# Nanobody substitutions at a helix-and-loop site of a BFD-like domain

The target was the BFD-like [2Fe-2S]-binding domain-containing protein from *Wolinella succinogenes*. Its site posed a mixed chemical problem: hydrophobic side chains lay among polar groups on helices and loops, so a binder had to cover the former without leaving the latter short of hydrogen bonds. All structures and binding effects described here were computed, and none was measured.

Target sequence: MFDPHHRVLDRIVCECGGKTTREAIVIFQNTSLPFRKAKKLVTGCDRVCCRKALEKLFDMSFYGEFDLDEIERLLG

Starting nanobody (VHH): QVQLQESGGGLVQAGGSLRLSCAASERTFSILAMGWFRQGPGKEREFAAAINWKGGRTYYADSVKGRFTISRDNDKNTVYLQMNSLKPDDTAVYYCAASRIWLNGSWNIEELYDYWGQGTQVTVSS

This is the structural model for those sequences.
Amino acid sequence: MFDPHHRVLDRIVCECGGKTTREAIVIFQNTSLPFRKAKKLVTGCDRVCCRKALEKLFDMSFYGEFDLDEIERLLG
Amino acid sequence: QVQLQESGGGLVQAGGSLRLSCAASERTFSILAMGWFRQGPGKEREFAAAINWKGGRTYYADSVKGRFTISRDNDKNTVYLQMNSLKPDDTAVYYCAASRIWLNGSWNIEELYDYWGQGTQVTVSS
């Protein structure tokens, strides 16, 4: 279930934008943009870094149900 | 940022009703969930009720289910807690809380709520 103290939440999800996983969740839940554009709000760039993790996080954010261990695994 | 102001607390006889209100003073953040917590004398603060702002889905602690109803008025940025069939055990300071994220579960975790009101006292006498 959602652990608000999970270490991944404070981890930077992509060096481009400097956003944490926690900040990315807030961004994804507060936008109506499709993933490709919403990702740019998090990363600030067009690179494909961390795409798998961010795409999964975007889907989880839409449903309000998170597997933070899976996100951590995808971030490597 | 968001400031939360509770109102509607007071003294009420057992079996009676009260309606609490919580108004958000500003629109600087997207609030996706709001909830009520309560802290009785000598007890730890506990979850009472929550509402998902967009979907309107509601959640209740077992101790209040069937007696309390949470609702919202988006035009006024306000959430309400209608409390019916009140019991002395409902005596507590009631806190309004708000979150920038929402979860489809785990609503009873205080650390998910970013903003908190000052609390309003509800006292239920025999």

Residues are numbered sequentially along each chain, without an antibody numbering scheme. Each mutant was made from the best design so far and compared with it, and all substitutions were in the nanobody.

## CDR1 and CDR3 across the helix and N-terminus

Leu32Thr/Ile109Leu was expected to bind about as well as the starting design and was not kept. In CDR1, Leu32 had rested against target Gln29, which threonine only grazed. In CDR3, Ile109 had met target Pro4, whereas leucine brushed Met1 and Phe2. A new contact between nanobody Trp102 and target Gln29 may have offset these looser fits.

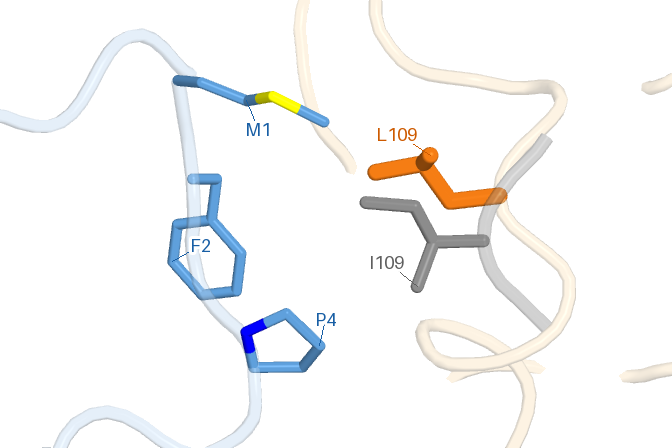
Ile109Leu beside target Met1, Phe2 and Pro4, with the old side chain gray, the new one orange and target residues blue. Here and below, any dashes link polar atoms that lie close in one sampled model; the text goes by what most predictions agree on, which may be fewer bonds.

Leu32Ile/Ser106Tyr was expected to be a weaker binder. Leu32 had lain against target Gln29, and Ser106 of CDR3 had skimmed target Met1 and Phe2. The mutant could not be placed reliably, so its contacts offered no explanation.

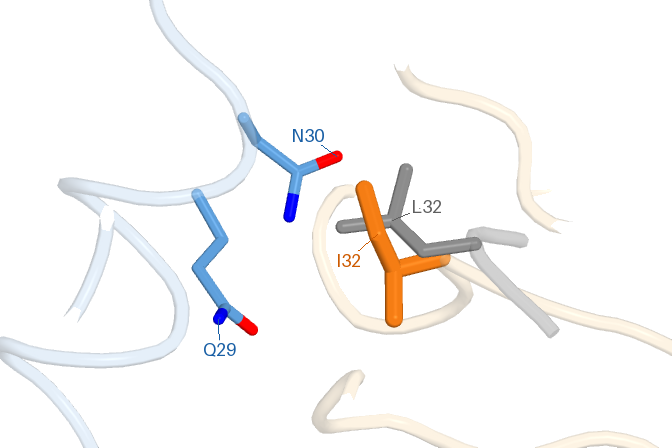
Leu32Ile near target Gln29 and Asn30.

With Ile101Ser, a much weaker binder was expected. Ile101 in CDR3 had covered a hydrophobic patch formed by target Phe2, Ile25 and Val26. No dependable model of the complex emerged, but a small polar serine would probably be a poor cover for that surface.

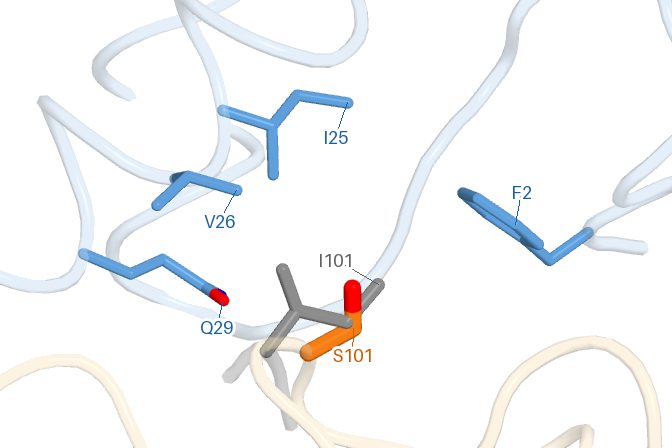
Ile101Ser, overlaid on the earlier design's pose, with target Phe2, Ile25, Val26 and Gln29.

Leu103Val/Ile109Arg was expected to be a stronger binder and became the best design so far. Valine preserved the contacts of Leu103 with target Phe2 and Phe66. Arg109 exchanged target Pro4 for Met1 and hydrogen-bonded to the Phe2 backbone, a role suited to its long stem and polar tip. Nanobody Asn104 also shifted its packing from target Glu65 to Gly64. The paired substitutions could not be credited separately.

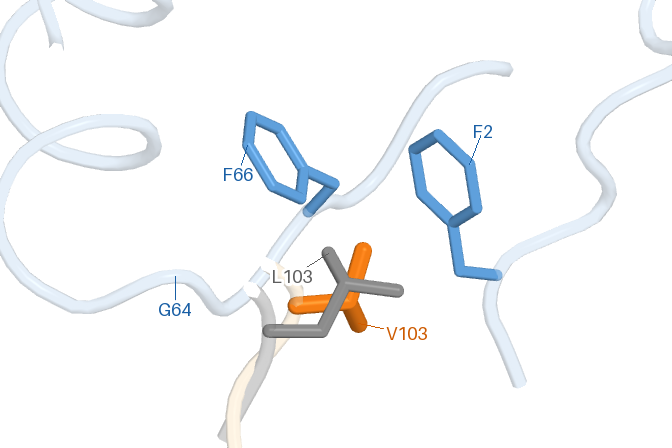
Leu103Val among target Phe2, Gly64 and Phe66.

## CDR3 along the target's Gly64 loop

Trp102Lys/Val103Leu gave what was expected to be a far weaker binder. Trp102 had lain against target Tyr63 and Gly64, with a backbone hydrogen bond to Gln29, while Val103 met the two target phenylalanines. The mutant's position was uncertain. Because leucine had been accommodated at 103 in the starting design, replacing the broad indole with a flexible, charged lysine was the likelier cause.

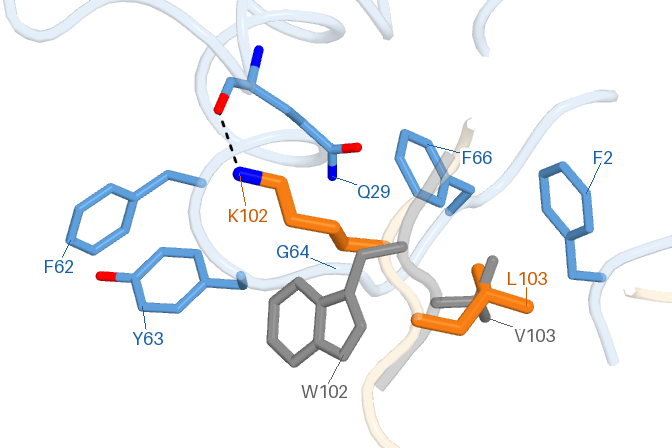
Trp102Lys/Val103Leu with target Phe2, Gln29, Tyr63, Gly64 and Phe66.

Leu32Asp/Asn104Pro was also expected to bind much more weakly, and it yielded no trustworthy arrangement. Asn104 had formed a backbone-to-backbone hydrogen bond with target Gly64 and another bond to Glu65. Proline lacks an amide hydrogen and restricts the backbone, while aspartate put a charge where Leu32 had met target Gln29. Either could have been responsible.

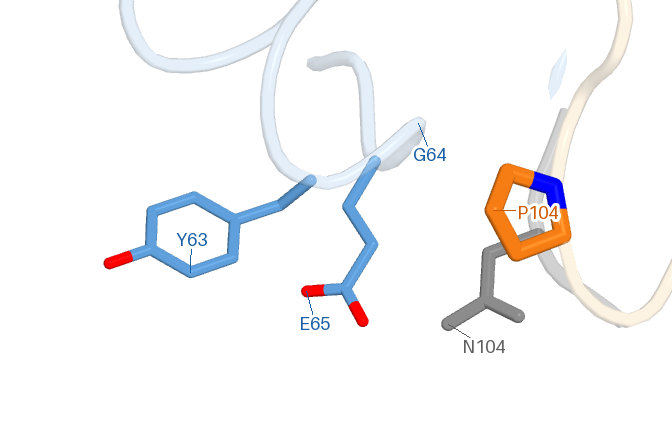
Asn104Pro, overlaid on the earlier design's pose, beside target Tyr63, Gly64 and Glu65.

For Val103Tyr/Leu112Phe, the expectation was a much weaker binder. Tyr103 still reached target Phe2 and Phe66, but Phe112, in CDR3, kept only Pro4 where leucine had touched both Phe2 and Pro4. Nanobody Arg109 lost its bond to the target Phe2 backbone. The added rings may have crowded this region.

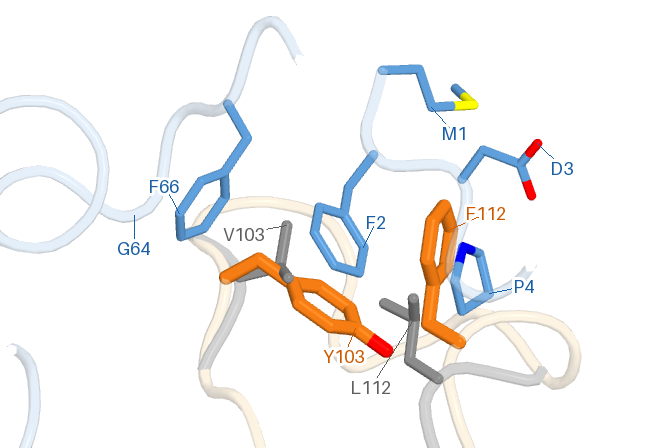
Val103Tyr/Leu112Phe near target Met1, Phe2, Pro4 and Phe66.

Asn104Ser left the expected binding essentially unchanged and was not adopted. Serine retained both the backbone hydrogen bond and the packing with target Gly64, although the bond to Glu65 disappeared. This suggested that the backbone pairing mattered more than the asparagine amide.

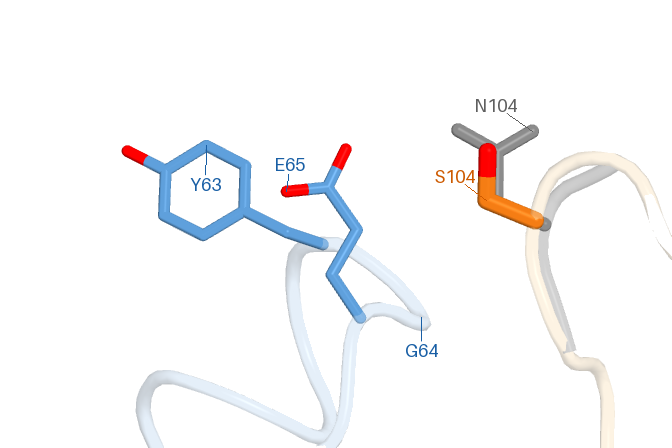
Asn104Ser beside target Tyr63, Gly64 and Glu65.

## Around the target's Met1, Phe2 and helix

A stronger binder was expected from Gly55Ser/Ser106Gln, which was carried forward. Position 55 in CDR2 made no lasting target contact before or after, and Ser106 had made none in the parent. The longer Gln106 reached target Met1 and hydrogen-bonded to the Phe2 backbone, making it the plausible, though unisolated, source of the gain. Nanobody Ile101 gained contact with target Phe2, while Trp102 moved off target Tyr63 and Gly64.

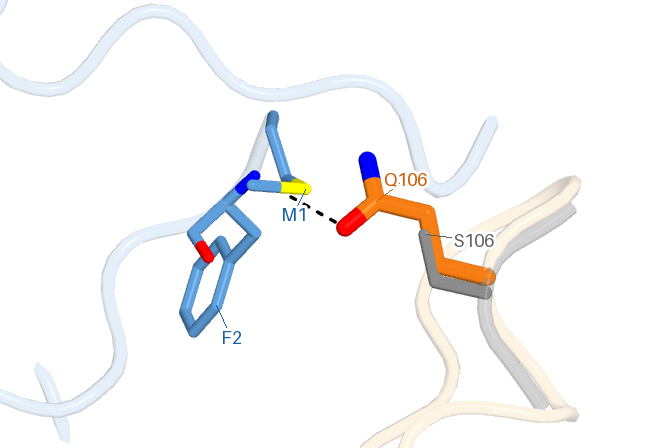
Ser106Gln next to target Met1 and Phe2.

Trp102Leu was expected to be a weaker binder. The backbone hydrogen bond to target Gln29 survived, and nanobody Ile101 traded target Phe2 for Phe66. These contacts did not clearly explain the loss; the indole may have helped to shape CDR3.

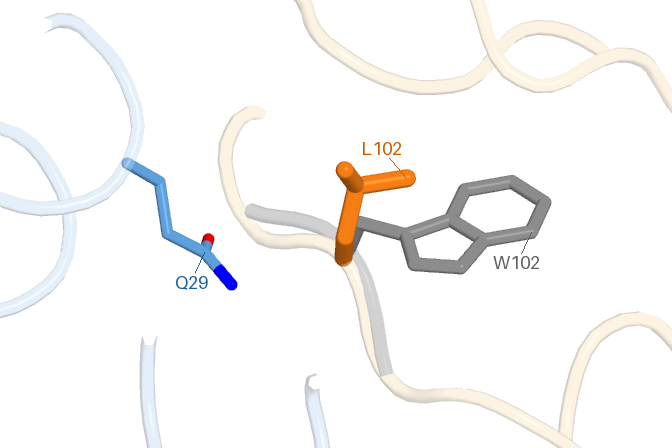
Trp102Leu beside target Gln29.

Ile101Leu/Arg109Tyr was expected to be a far weaker binder. Leu101 kept target Phe2 and Ile25 but lost Val26. Tyr109 touched target Met1 and Pro4 without reproducing arginine's bond to the Phe2 backbone. Either loss may have outweighed the new contact of nanobody Gln106 with target Phe2 and the new hydrogen bond of nanobody Glu111 to target His5.

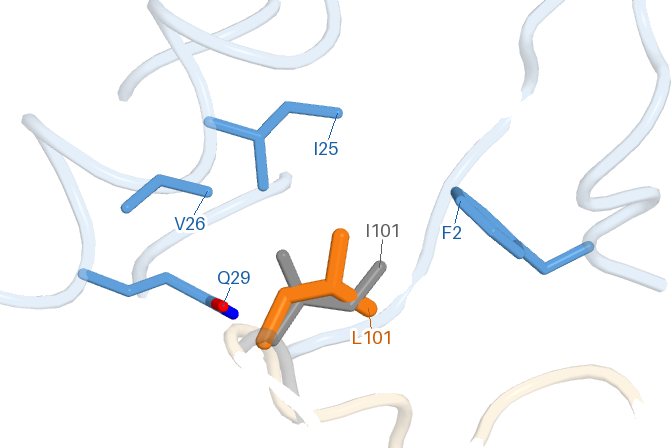
Ile101Leu against target Phe2, Ile25, Val26 and Gln29.

Much weaker binding was likewise expected for Ser30Pro/Gln106Arg. Pro30 in CDR1 settled against target Asn30, which serine had only brushed. Arg106 kept target Met1 but lost the Phe2 backbone bond. Nanobody Arg109 let go of both those residues, and Leu112 of target Phe2. Repulsion between the nearby arginines may have unsettled the loop, although a proline effect could not be excluded.

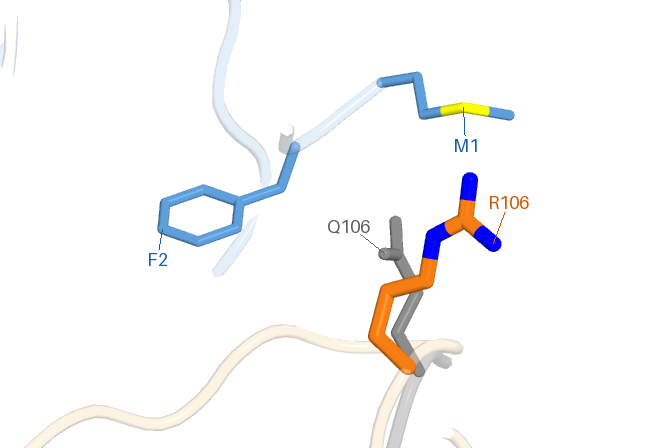
Gln106Arg near target Met1 and Phe2.

Arg109Asn produced a mutant expected to bind more weakly. Arginine had lain along target Met1 and bonded to the Phe2 backbone, whereas asparagine made no persistent contact. Although it can donate hydrogen bonds, it was probably too short. This single substitution supported a contribution from Arg109 itself.

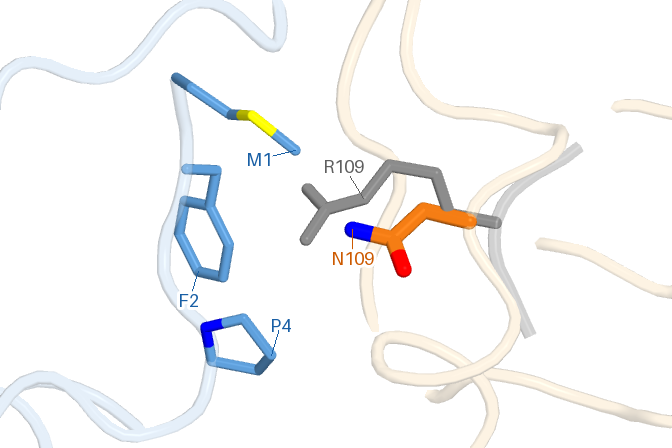
Arg109Asn with target Met1, Phe2 and Pro4.

## The flanks near the target's Gln29 and Pro4

Leu32Tyr/Glu111Lys was expected to be a weaker binder. Tyrosine met target Gln29 as leucine had, and position 111 in CDR3 only grazed target Pro4 with either charge. Nanobody Lys54 even gained a hydrogen bond to target Asn30, so the contacts left the decline unexplained.

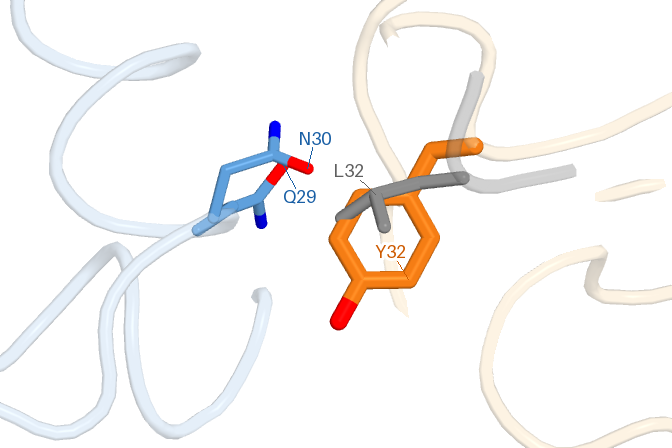
Leu32Tyr near target Gln29 and Asn30.

For Lys54Asp in CDR2, a weaker binder was again expected. Lysine had hydrogen-bonded to the backbone of target Gln29, a residue that aspartate hardly reached. A short carboxylate cannot donate a hydrogen bond to a backbone carbonyl, which probably accounted for the loss.

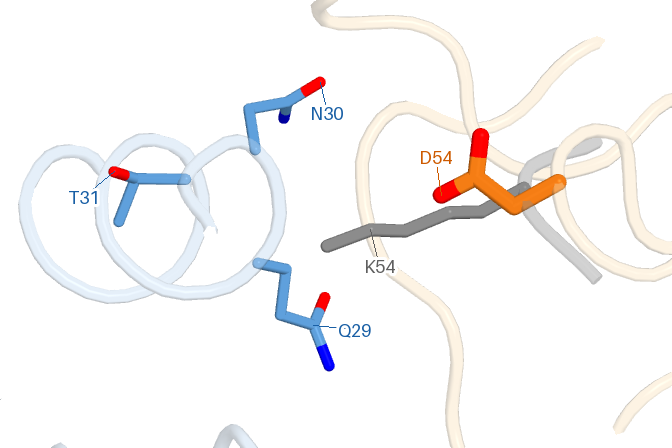
Lys54Asp beside target Gln29, Asn30 and Thr31.

Leu112Tyr was expected to weaken binding. Leucine had rested on target Phe2 and Pro4, but tyrosine held neither. Nanobody Gln106 shifted onto target Phe2, losing Met1 and its hydrogen bond, and nanobody Asn104 lost its packing with target Gly64. New interactions of nanobody Arg100 with target Val26 and of Asn104 with the target Tyr63 backbone apparently did not compensate. As with Phe112, a ring seemed to fit poorly.

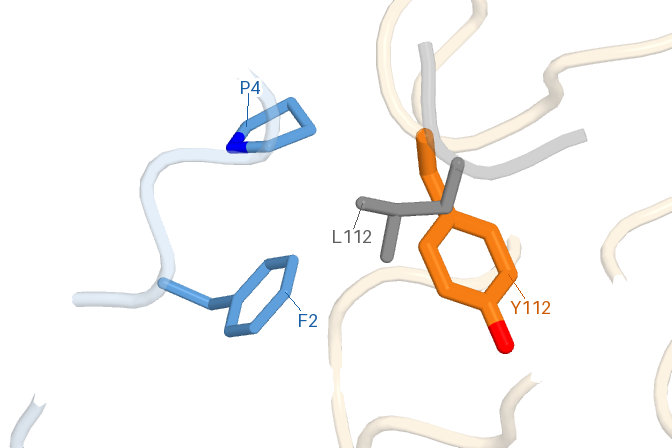
Leu112Tyr near target Phe2 and Pro4.

Leu32Ile alone was expected to be a stronger binder and became the best design so far. Both isomers contacted target Gln29, while nanobody Ile101 moved from target Phe2 to Phe66. Branching nearer the backbone may have subtly improved the fit. The result cast suspicion on Tyr106 in the earlier Leu32Ile/Ser106Tyr mutant, although the backgrounds differed.

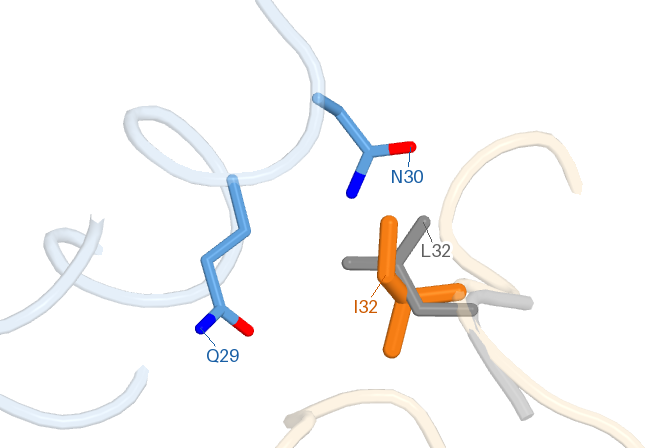
Leu32Ile against target Gln29 and Asn30.

With Ser30Tyr, no appreciable change in binding was expected, and serine was retained. Ser30 had lightly touched target Val26 and Asn30, whereas tyrosine lay against Val26. Extra contact at this edge seemed to add little.

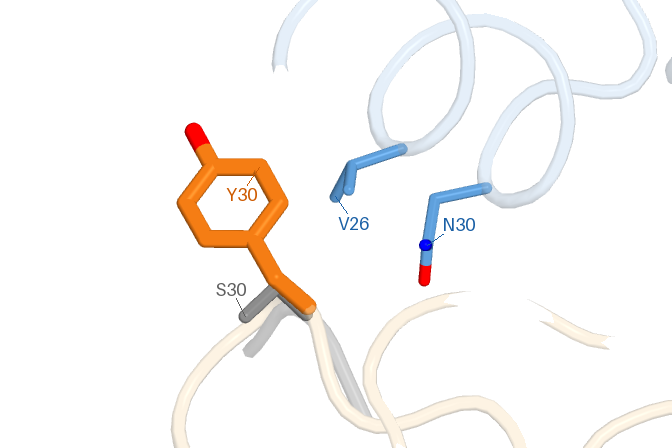
Ser30Tyr beside target Val26 and Asn30.

## The interface as a whole

The best design overall carried Leu32Ile/Gly55Ser/Leu103Val/Ser106Gln/Ile109Arg. It was expected to be a much stronger binder than the start, and its interface was modelled with confidence.

Final nanobody: QVQLQESGGGLVQAGGSLRLSCAASERTFSIIAMGWFRQGPGKEREFAAAINWKSGRTYYADSVKGRFTISRDNDKNTVYLQMNSLKPDDTAVYYCAASRIWVNGQWNREELYDYWGQGTQVTVSS

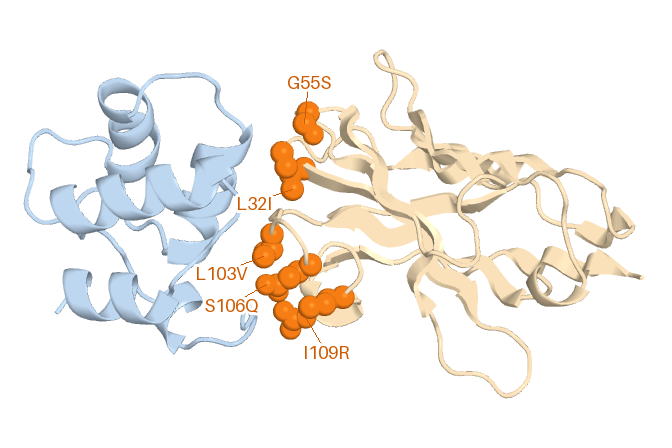
The final complex, with the target pale blue, the nanobody pale orange and side chains that differ from the start as orange spheres.

The predictions favored an aliphatic center in the nanobody: Ile101 on target Ile25, Val26 and Phe66, Val103 on target Phe2 and Phe66, and Leu112 on target Phe2 and Pro4. Beside it, they favored the long hydrogen-bond donors Gln106 and Arg109, which covered target Met1 and bonded to the Phe2 backbone. Target Gln29 was best served by nanobody Ile32 and the backbone of Trp102, whose ring was preferred to leucine. Nanobody Lys54 supplied a donor for the nearby target backbone, finally at Thr31. Position 104 paired its backbone with target Gly64 and accepted asparagine or serine.

The predictions argued against serine at nanobody position 101, a short side chain at 109, aspartate at 54 and aromatic rings at 112. Less certainly, because they were tested only in pairs, they also disfavored lysine at 102, tyrosine at 103, proline at 104 and a second arginine at 106.